The target is an ester cyclase from Nocardiaceae: MPNDPKTEELVKDYVRALGSGDPEQVCSFYADNIVYEDTAVNRINYGIEDVKKFIASSVSAPGMTSVVDSCYATDEGFGIAWHRGGIHDHDLLGLPATGRFFTVPGASIARVKNGKIVRIRDFWNNLDLMKQLGVGIK

The starting antibody Fv (chains H: and L:, each numbered sequentially; target residues take no prefix): VH: EVQLVQSGAEVKKPGSSVKVSCKASGGSISNLLISWVRQAPGQGLEWMGAIFPAFSTTNYAQKFQGRVTITADESTSTAYMELSSLRSEDTAVYYCARLYTSGREKGYWGQGTLVTVSS VL: NFMLTQPHSVSESPGKTVTISCTRSSGSITDTPLQWYQQRPGSAPTTVIYEYDQRPSGVPDRFSGSIDSSSNSASLTISGLKTEDEADYYCQSLDFSKELFIFGGGTKLTVL

Backbone model:
Amino acid sequence: MPNDPKTEELVKDYVRALGSGDPEQVCSFYADNIVYEDTAVNRINYGIEDVKKFIASSVSAPGMTSVVDSCYATDEGFGIAWHRGGIHDHDLLGLPATGRFFTVPGASIARVKNGKIVRIRDFWNNLDLMKQLGVGIK
Amino acid sequence: EVQLVQSGAEVKKPGSSVKVSCKASGGSISNLLISWVRQAPGQGLEWMGAIFPAFSTTNYAQKFQGRVTITADESTSTAYMELSSLRSEDTAVYYCARLYTSGREKGYWGQGTLVTVSS
Amino acid sequence: NFMLTQPHSVSESPGKTVTISCTRSSGSITDTPLQWYQQRPGSAPTTVIYEYDQRPSGVPDRFSGSIDSSSNSASLTISGLKTEDEADYYCQSLDFSKELFIFGGGTKLTVL
Repeated sequence: MPNDPKTEELVKDYVRALGSGDPEQVCSFYADNIVYEDTAVNRINYGIEDVKKFIASSVSAPGMTSVVDSCYATDEGFGIAWHRGGIHDHDLLGLPATGRFFTVPGASIARVKNGKIVRIRDFWNNLDLMKQLGVGIK
Repeated sequence: EVQLVQSGAEVKKPGSSVKVSCKASGGSISNLLISWVRQAPGQGLEWMGAIFPAFSTTNYAQKFQGRVTITADESTSTAYMELSSLRSEDTAVYYCARLYTSGREKGYWGQGTLVTVSS
Repeated sequence: NFMLTQPHSVSESPGKTVTISCTRSSGSITDTPLQWYQQRPGSAPTTVIYEYDQRPSGVPDRFSGSIDSSSNSASLTISGLKTEDEADYYCQSLDFSKELFIFGGGTKLTVL
């Protein structure tokens, strides 16, 4: 079943921006009235200024590999499976750098209006990340 | 800008050990993943292992497990690679490097250290 | 572990374009970032492409990287070949779960 080409291109560009380590590039994809939920850290961000702070202080460290694994896109939004990974060489979620590699699969469901993401929910497993980083093991 | 500077060439006998140093200048090695990569004459690049000095996290390629020890001294910004039970097949140029994993910084390499193993 | 396979050698004339391939044996080429290094004789390798298609500062734009998911491969393309481009080229990726770095076998580029 074919994806909407415009939305699929948006997804490709957005996910590359997530991996770039540039918060301004990431935030350029969001509408001013964005609602961004990260379910793994139980956080909802309302409006572009709240989201900018969240992205800049990042649950996800800037400069990750971020790859679309599957994409289902309409002219009104998208659902994607992705994976993100890298090395834990910066503080992450309050954890000092460990030098461990990590890779976590996840999914996002988003609504798009006028070429901008207006709502997005991210789903991923925070316990999986913590186990890969060795949190609570030693 | 961080630069990696390695110790000089060495000639070793079979059965002995070699320890090569890699000093970072222009910055700390504490939060850099420092890899060791070797290249035998006329051959390709072969990753041996790495260390993350701030947490003393080490990882070794299976081929070298048991013969290689990678350490670091944060106070001197220096990483070390020691290879034991040397054989003639271990004759190679040994590089330290920060290889790309994620983020914006490009990787960078030391100048290499020739280790010759001969009787 | 997966393997990265490169052609042993390629050659082309000055001013022409060459493409060097790097094929991943298992898992997807997009699972982990892939880099390209240039190594001139007697010198340490230097990065010419990181994360598939990104150029470090100072690398000419005639160097480009791409991927092809259908063949599970990455490519380094060098246009406007110069004699100074004669070198060995290596692709490199990593395995996040095993915490390993993996190099391709290398490709010798001759500029004739």

All structures and outcomes here are computed predictions, not measurements, and real binding may differ.

What does H:S102Y + L:T30F do? H:S102 hydrogen-bonds to the G63 backbone and rests against M64, while the L:T30 backbone bonds to H83.

Prediction: The pair is expected to reduce affinity sharply, and no reliable bound arrangement emerges. Aromatic rings may be too bulky for one or both sites.

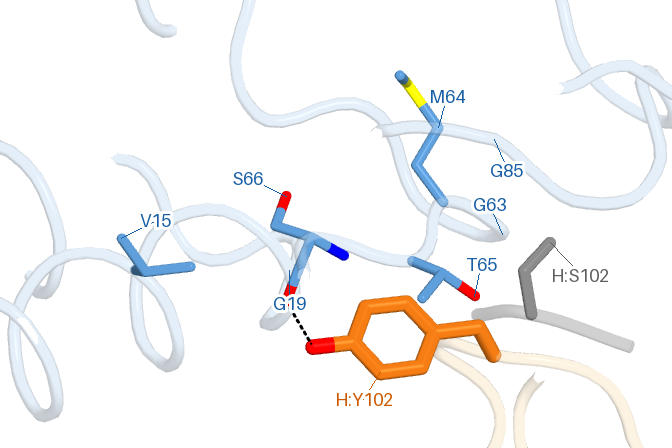
H:S102Y near G63, M64 and T65, with the old side chain gray, the new one orange and target residues blue. Only one of the repeated predictions is pictured each time, with dashes for its possible hydrogen bonds; the description keeps to bonds found in a majority of the models.

How about H:T101L + L:E99Y? H:T101 touches I87 and F101. L:E99 forms a salt bridge with R100, lies against F101 and hydrogen-bonds to its backbone.

Prediction: This step is predicted to be strongly deleterious, leaving the antibody's placement uncertain. Tyrosine cannot keep the salt bridge, though the leucine may share the blame.

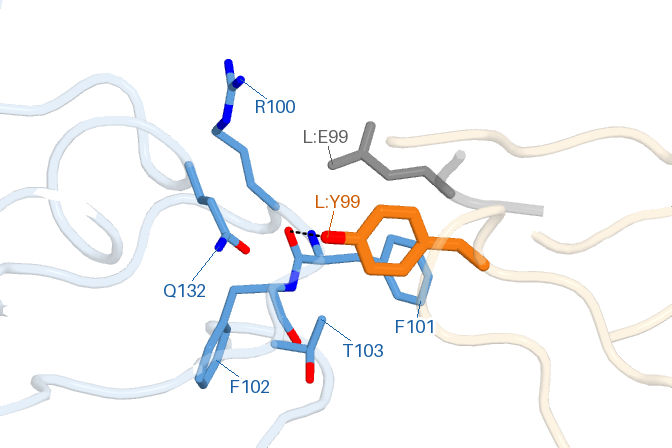
L:E99Y beside R100 and F101.

What follows from H:F52I + L:E99W? It replaces the same glutamate, along with a ring that covers D89, A97, T98 and G99.

Prediction: Predicted binding is greatly reduced, with no convincing complex. Losing the flat ring, the negative charge or both could explain it.

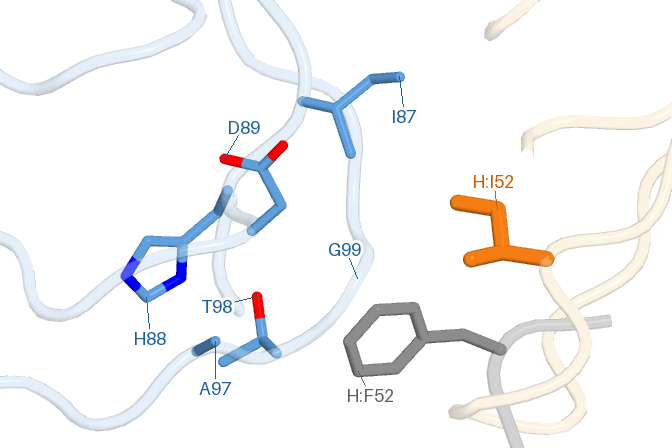
H:F52I beside D89, A97, T98 and G99.

Does H:E105S + L:L94A matter, when neither original residue has a steady contact with the target?

Prediction: It is expected to enhance affinity, and this variant becomes the incumbent, the design on which further steps build. H:S105 makes no lasting contact, L:A94 grazes F101, and L:Q54 now meets R16. Smaller side chains may let the loops settle, but the contacts offer little explanation.

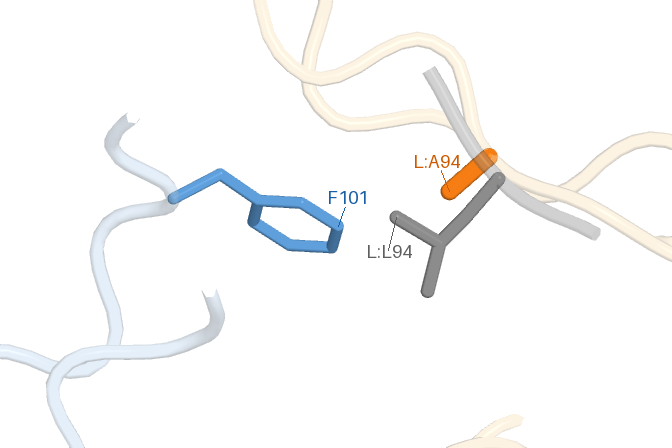
L:L94A near F101.

What happens with H:Y100L + L:E99R? In the incumbent, H:Y100 leans on T65, and L:E99 still holds R100 and F101.

Prediction: The substitutions are expected to hurt, despite added contacts elsewhere with P62, T65 and F101. H:L100 loses touch with the target, and L:R99 puts a positive charge near R100, probably turning attraction into repulsion.

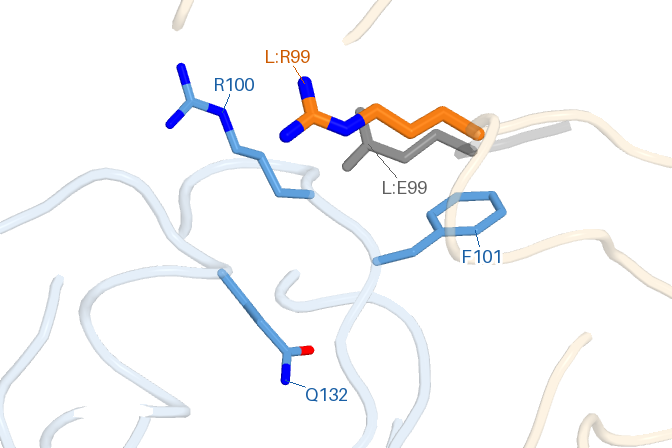
L:E99R beside R100 and F101.

How does H:S102D + L:F96H fare? The serine bonds to the G63 backbone, and the phenylalanine lies across G85, G86, F101 and T103.

Prediction: It is expected to hurt badly, and the complex cannot be modelled with confidence. Both replacements are more polar and may be costly to bury.

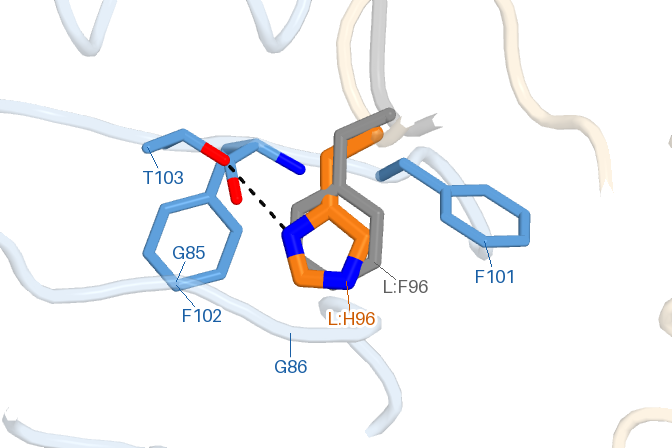
L:F96H against G85, G86, F101 and T103.

What of H:L33G + L:E99K? H:L33 nestles against I87 and F101, while L:E99 pairs with R100.

Prediction: Predicted binding is severely reduced, with no dependable placement. Glycine removes a hydrophobic side chain and lysine reverses a charge, so either could be responsible.

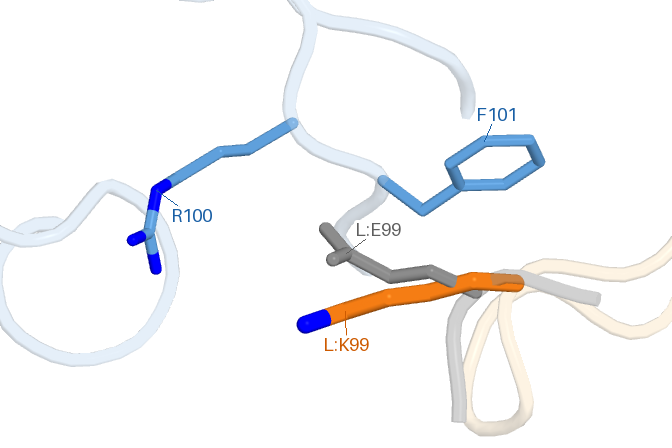
L:E99K beside R100 and F101.

What comes of H:F52E + H:Y100Q? The first ring contacts D89 and A97 through G99, and the second contacts T65.

Prediction: The combination is predicted to be highly deleterious, and its docking is unresolved. Two aromatic surfaces disappear, and the glutamate may also repel D89.

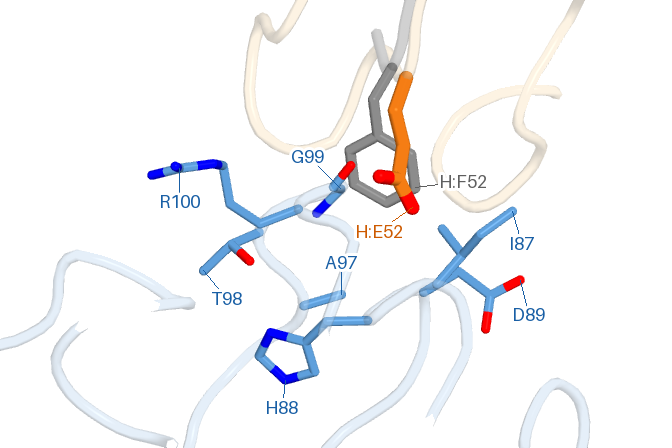
H:F52E near D89, A97, T98 and G99, with the variant laid onto the incumbent's pose.

And H:T57L + L:P33V? H:T57 hydrogen-bonds to the T98 backbone, and L:P33 sits against T65.

Prediction: This pair is expected to reduce affinity greatly, yielding no trustworthy complex. Leucine lacks the hydroxyl for that bond, and removing proline may loosen the light-chain loop.

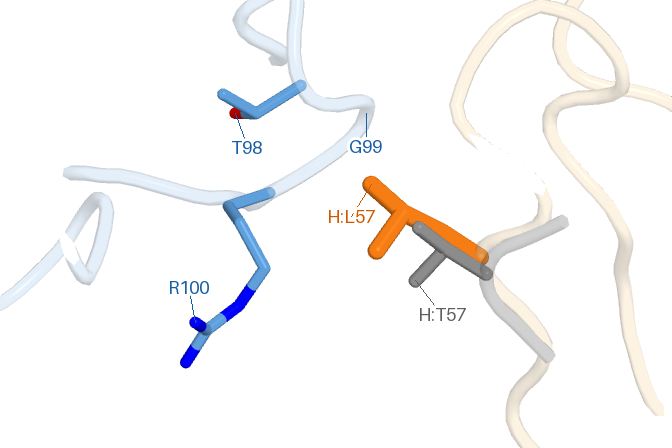
H:T57L near T98, G99 and R100, with the variant laid onto the incumbent's pose.

What does H:F52W + L:D53E bring? H:F52 covers D89 and A97 through G99, while L:D53 forms a salt bridge with R16.

Prediction: The step is expected to hurt severely, with no clear binding geometry. Both substitutions keep their chemical class but add size, which suggests that at least one site has little room.

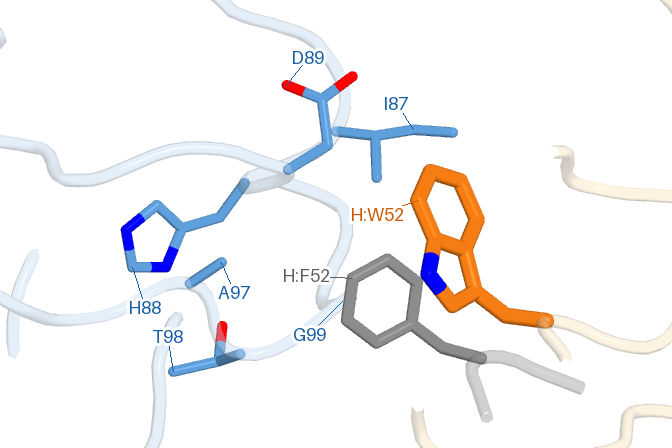
H:F52W beside D89, A97, T98 and G99.

How does H:R104G + L:D31F compare? H:R104 only brushes S20 and G21, and L:D31 bonds through its backbone to H83.

Prediction: Predicted binding is reduced. L:F31 keeps the backbone bond, H:G104 has no stable contact, and L:E99 stops packing against R100. That loss, or extra flexibility from glycine, may contribute.

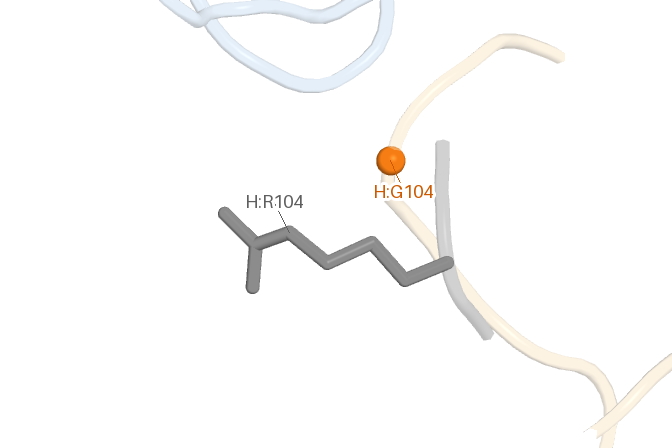
H:R104G, with the old binder laid onto the new pose and no target residue close enough to draw.

What about H:L32H + H:Y100W? H:L32 has no regular partner on the target, and H:Y100 touches T65.

Prediction: The change is predicted to be neutral, so the incumbent stays. H:H32 remains unengaged, while H:W100 meets I87. That contact may offset the losses between H:L33 and I87, H:R98 and D89, and L:T30 and H83.

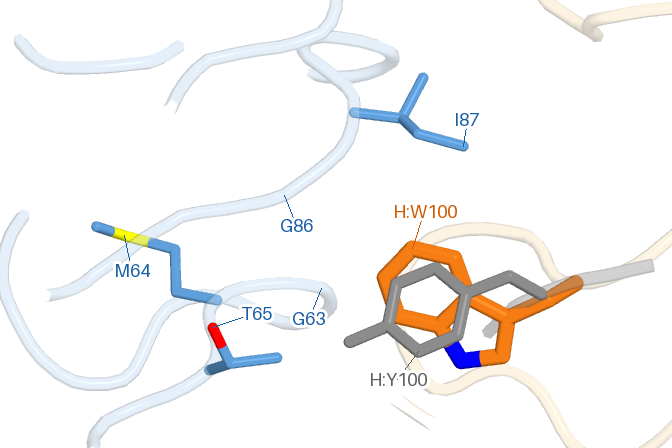
H:Y100W near T65, G86 and I87.

Where does H:R98H + L:Q54E lead? H:R98 makes a salt bridge with D89, and L:Q54 rests against R16.

Prediction: It is expected to reduce affinity. H:H98 lets go of D89, while L:E54 gains a salt bridge with R16 and H:R104 reaches P62. The trade may be unequal, but the previous step loses the D89 bridge without net harm, so contacts alone do not settle the cause.

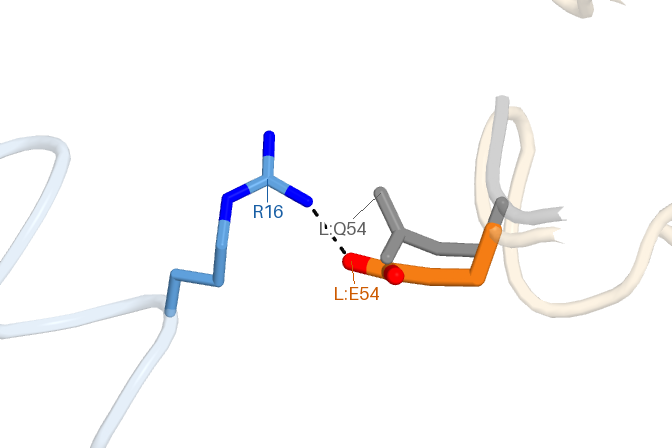
L:Q54E beside R16.

What is the effect of L:T30E + L:T32S? The L:T30 backbone bonds to H83, whereas L:T32 has no steady contact.

Prediction: The pair is predicted to be beneficial and joins the incumbent. L:E30 skims T65 and V67, and L:S32 skims T65. The antibody shifts: the L:D31 backbone switches from H83 to T65, H:T101 bonds to D89, H:T57 meets R100, and L:Q54 leaves R16. The gain probably reflects this reseating more than the new side chains' own contacts.

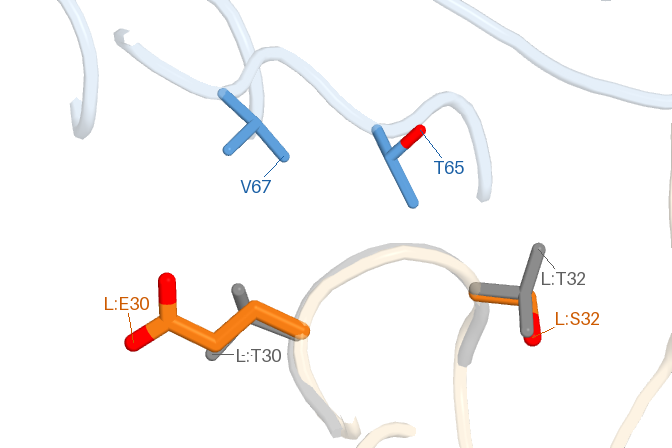
L:T30E + L:T32S near T65 and V67, with the old binder laid onto the new pose.

How does H:L32I + H:G103R turn out? H:L32 makes no consistent contact, and H:G103 lightly touches P62 and G63.

Prediction: Predicted binding is improved, and both substitutions are kept. H:I32 stays unengaged, but H:R103 hydrogen-bonds to the S20 and G21 backbones and lies along G21 and D22. H:Y100 picks up I87 as H:T101 releases I87 and D89. Arginine is the likelier contributor, since it can reach backbone oxygens beside an acidic residue, though it is not tested alone.

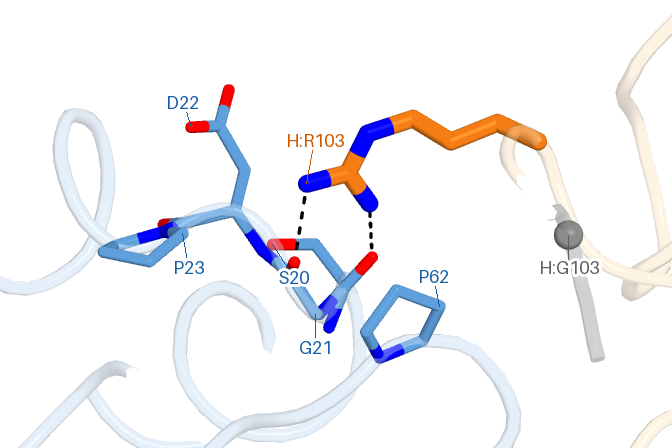
H:G103R beside S20, G21 and D22.

What results from L:D31Q + L:F101W? L:D31 touches and hydrogen-bonds to H83 while its backbone bonds to T65, and L:F101 presses against the target's I87 and F101.

Prediction: This step is expected to hurt greatly and is not kept. L:Q31 retains the T65 bond but loses H83, and L:W101 keeps both partners. The loss of H83 or crowding by the larger ring may be the cause.

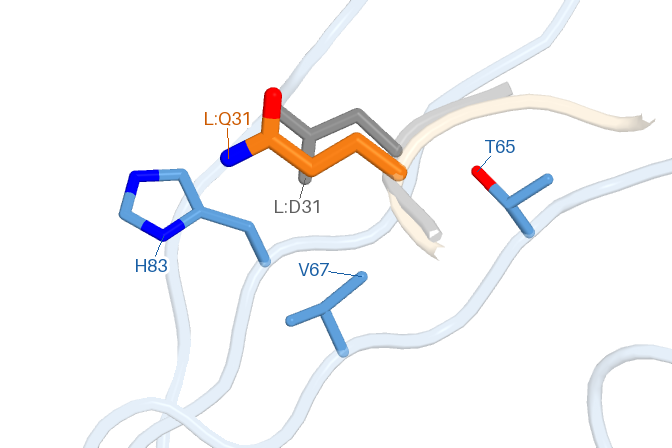
L:D31Q near T65, V67 and H83.

The best design carries H:L32I + H:G103R + H:E105S + L:T30E + L:T32S + L:L94A, with a confidently modelled interface and predicted binding greatly improved over the start: VH: EVQLVQSGAEVKKPGSSVKVSCKASGGSISNILISWVRQAPGQGLEWMGAIFPAFSTTNYAQKFQGRVTITADESTSTAYMELSSLRSEDTAVYYCARLYTSRRSKGYWGQGTLVTVSS VL: NFMLTQPHSVSESPGKTVTISCTRSSGSIEDSPLQWYQQRPGSAPTTVIYEYDQRPSGVPDRFSGSIDSSSNSASLTISGLKTEDEADYYCQSADFSKELFIFGGGTKLTVL

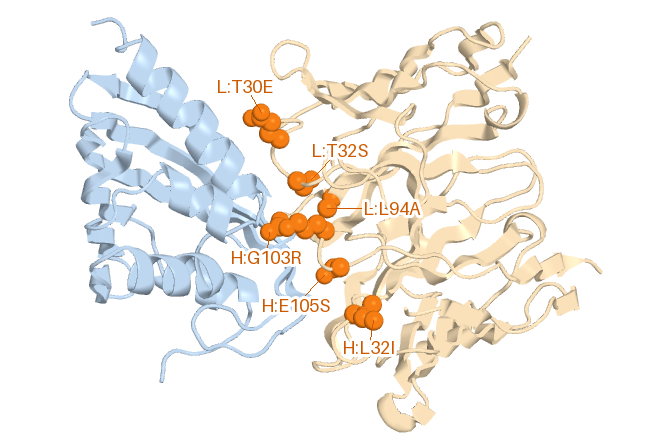
The whole final complex, with the target pale blue, the binder pale orange and side chains that differ from the start as orange spheres.

The predictions favor a binder that covers the target's I87 and F101 with hydrophobic side chains, here H:L33, L:F96 and L:F101. They also favor phenylalanine at H:52 over A97 through G99, an aromatic ring at H:100, and glutamate at L:99 facing R100. Around this core, the preferred design has threonine at H:57 bonding to T98, aspartate at L:31 engaging H83, proline at L:33 against T65, a small serine at H:102, and arginine at H:103 reaching S20 through D22.

The predictions argue against positive or aromatic residues at L:99, polar replacements in the hydrophobic core, and added bulk at most established contacts. Gains come instead from positions whose side chains initially do little at the interface. Because every step changes two residues, these preferences for individual positions remain inferences.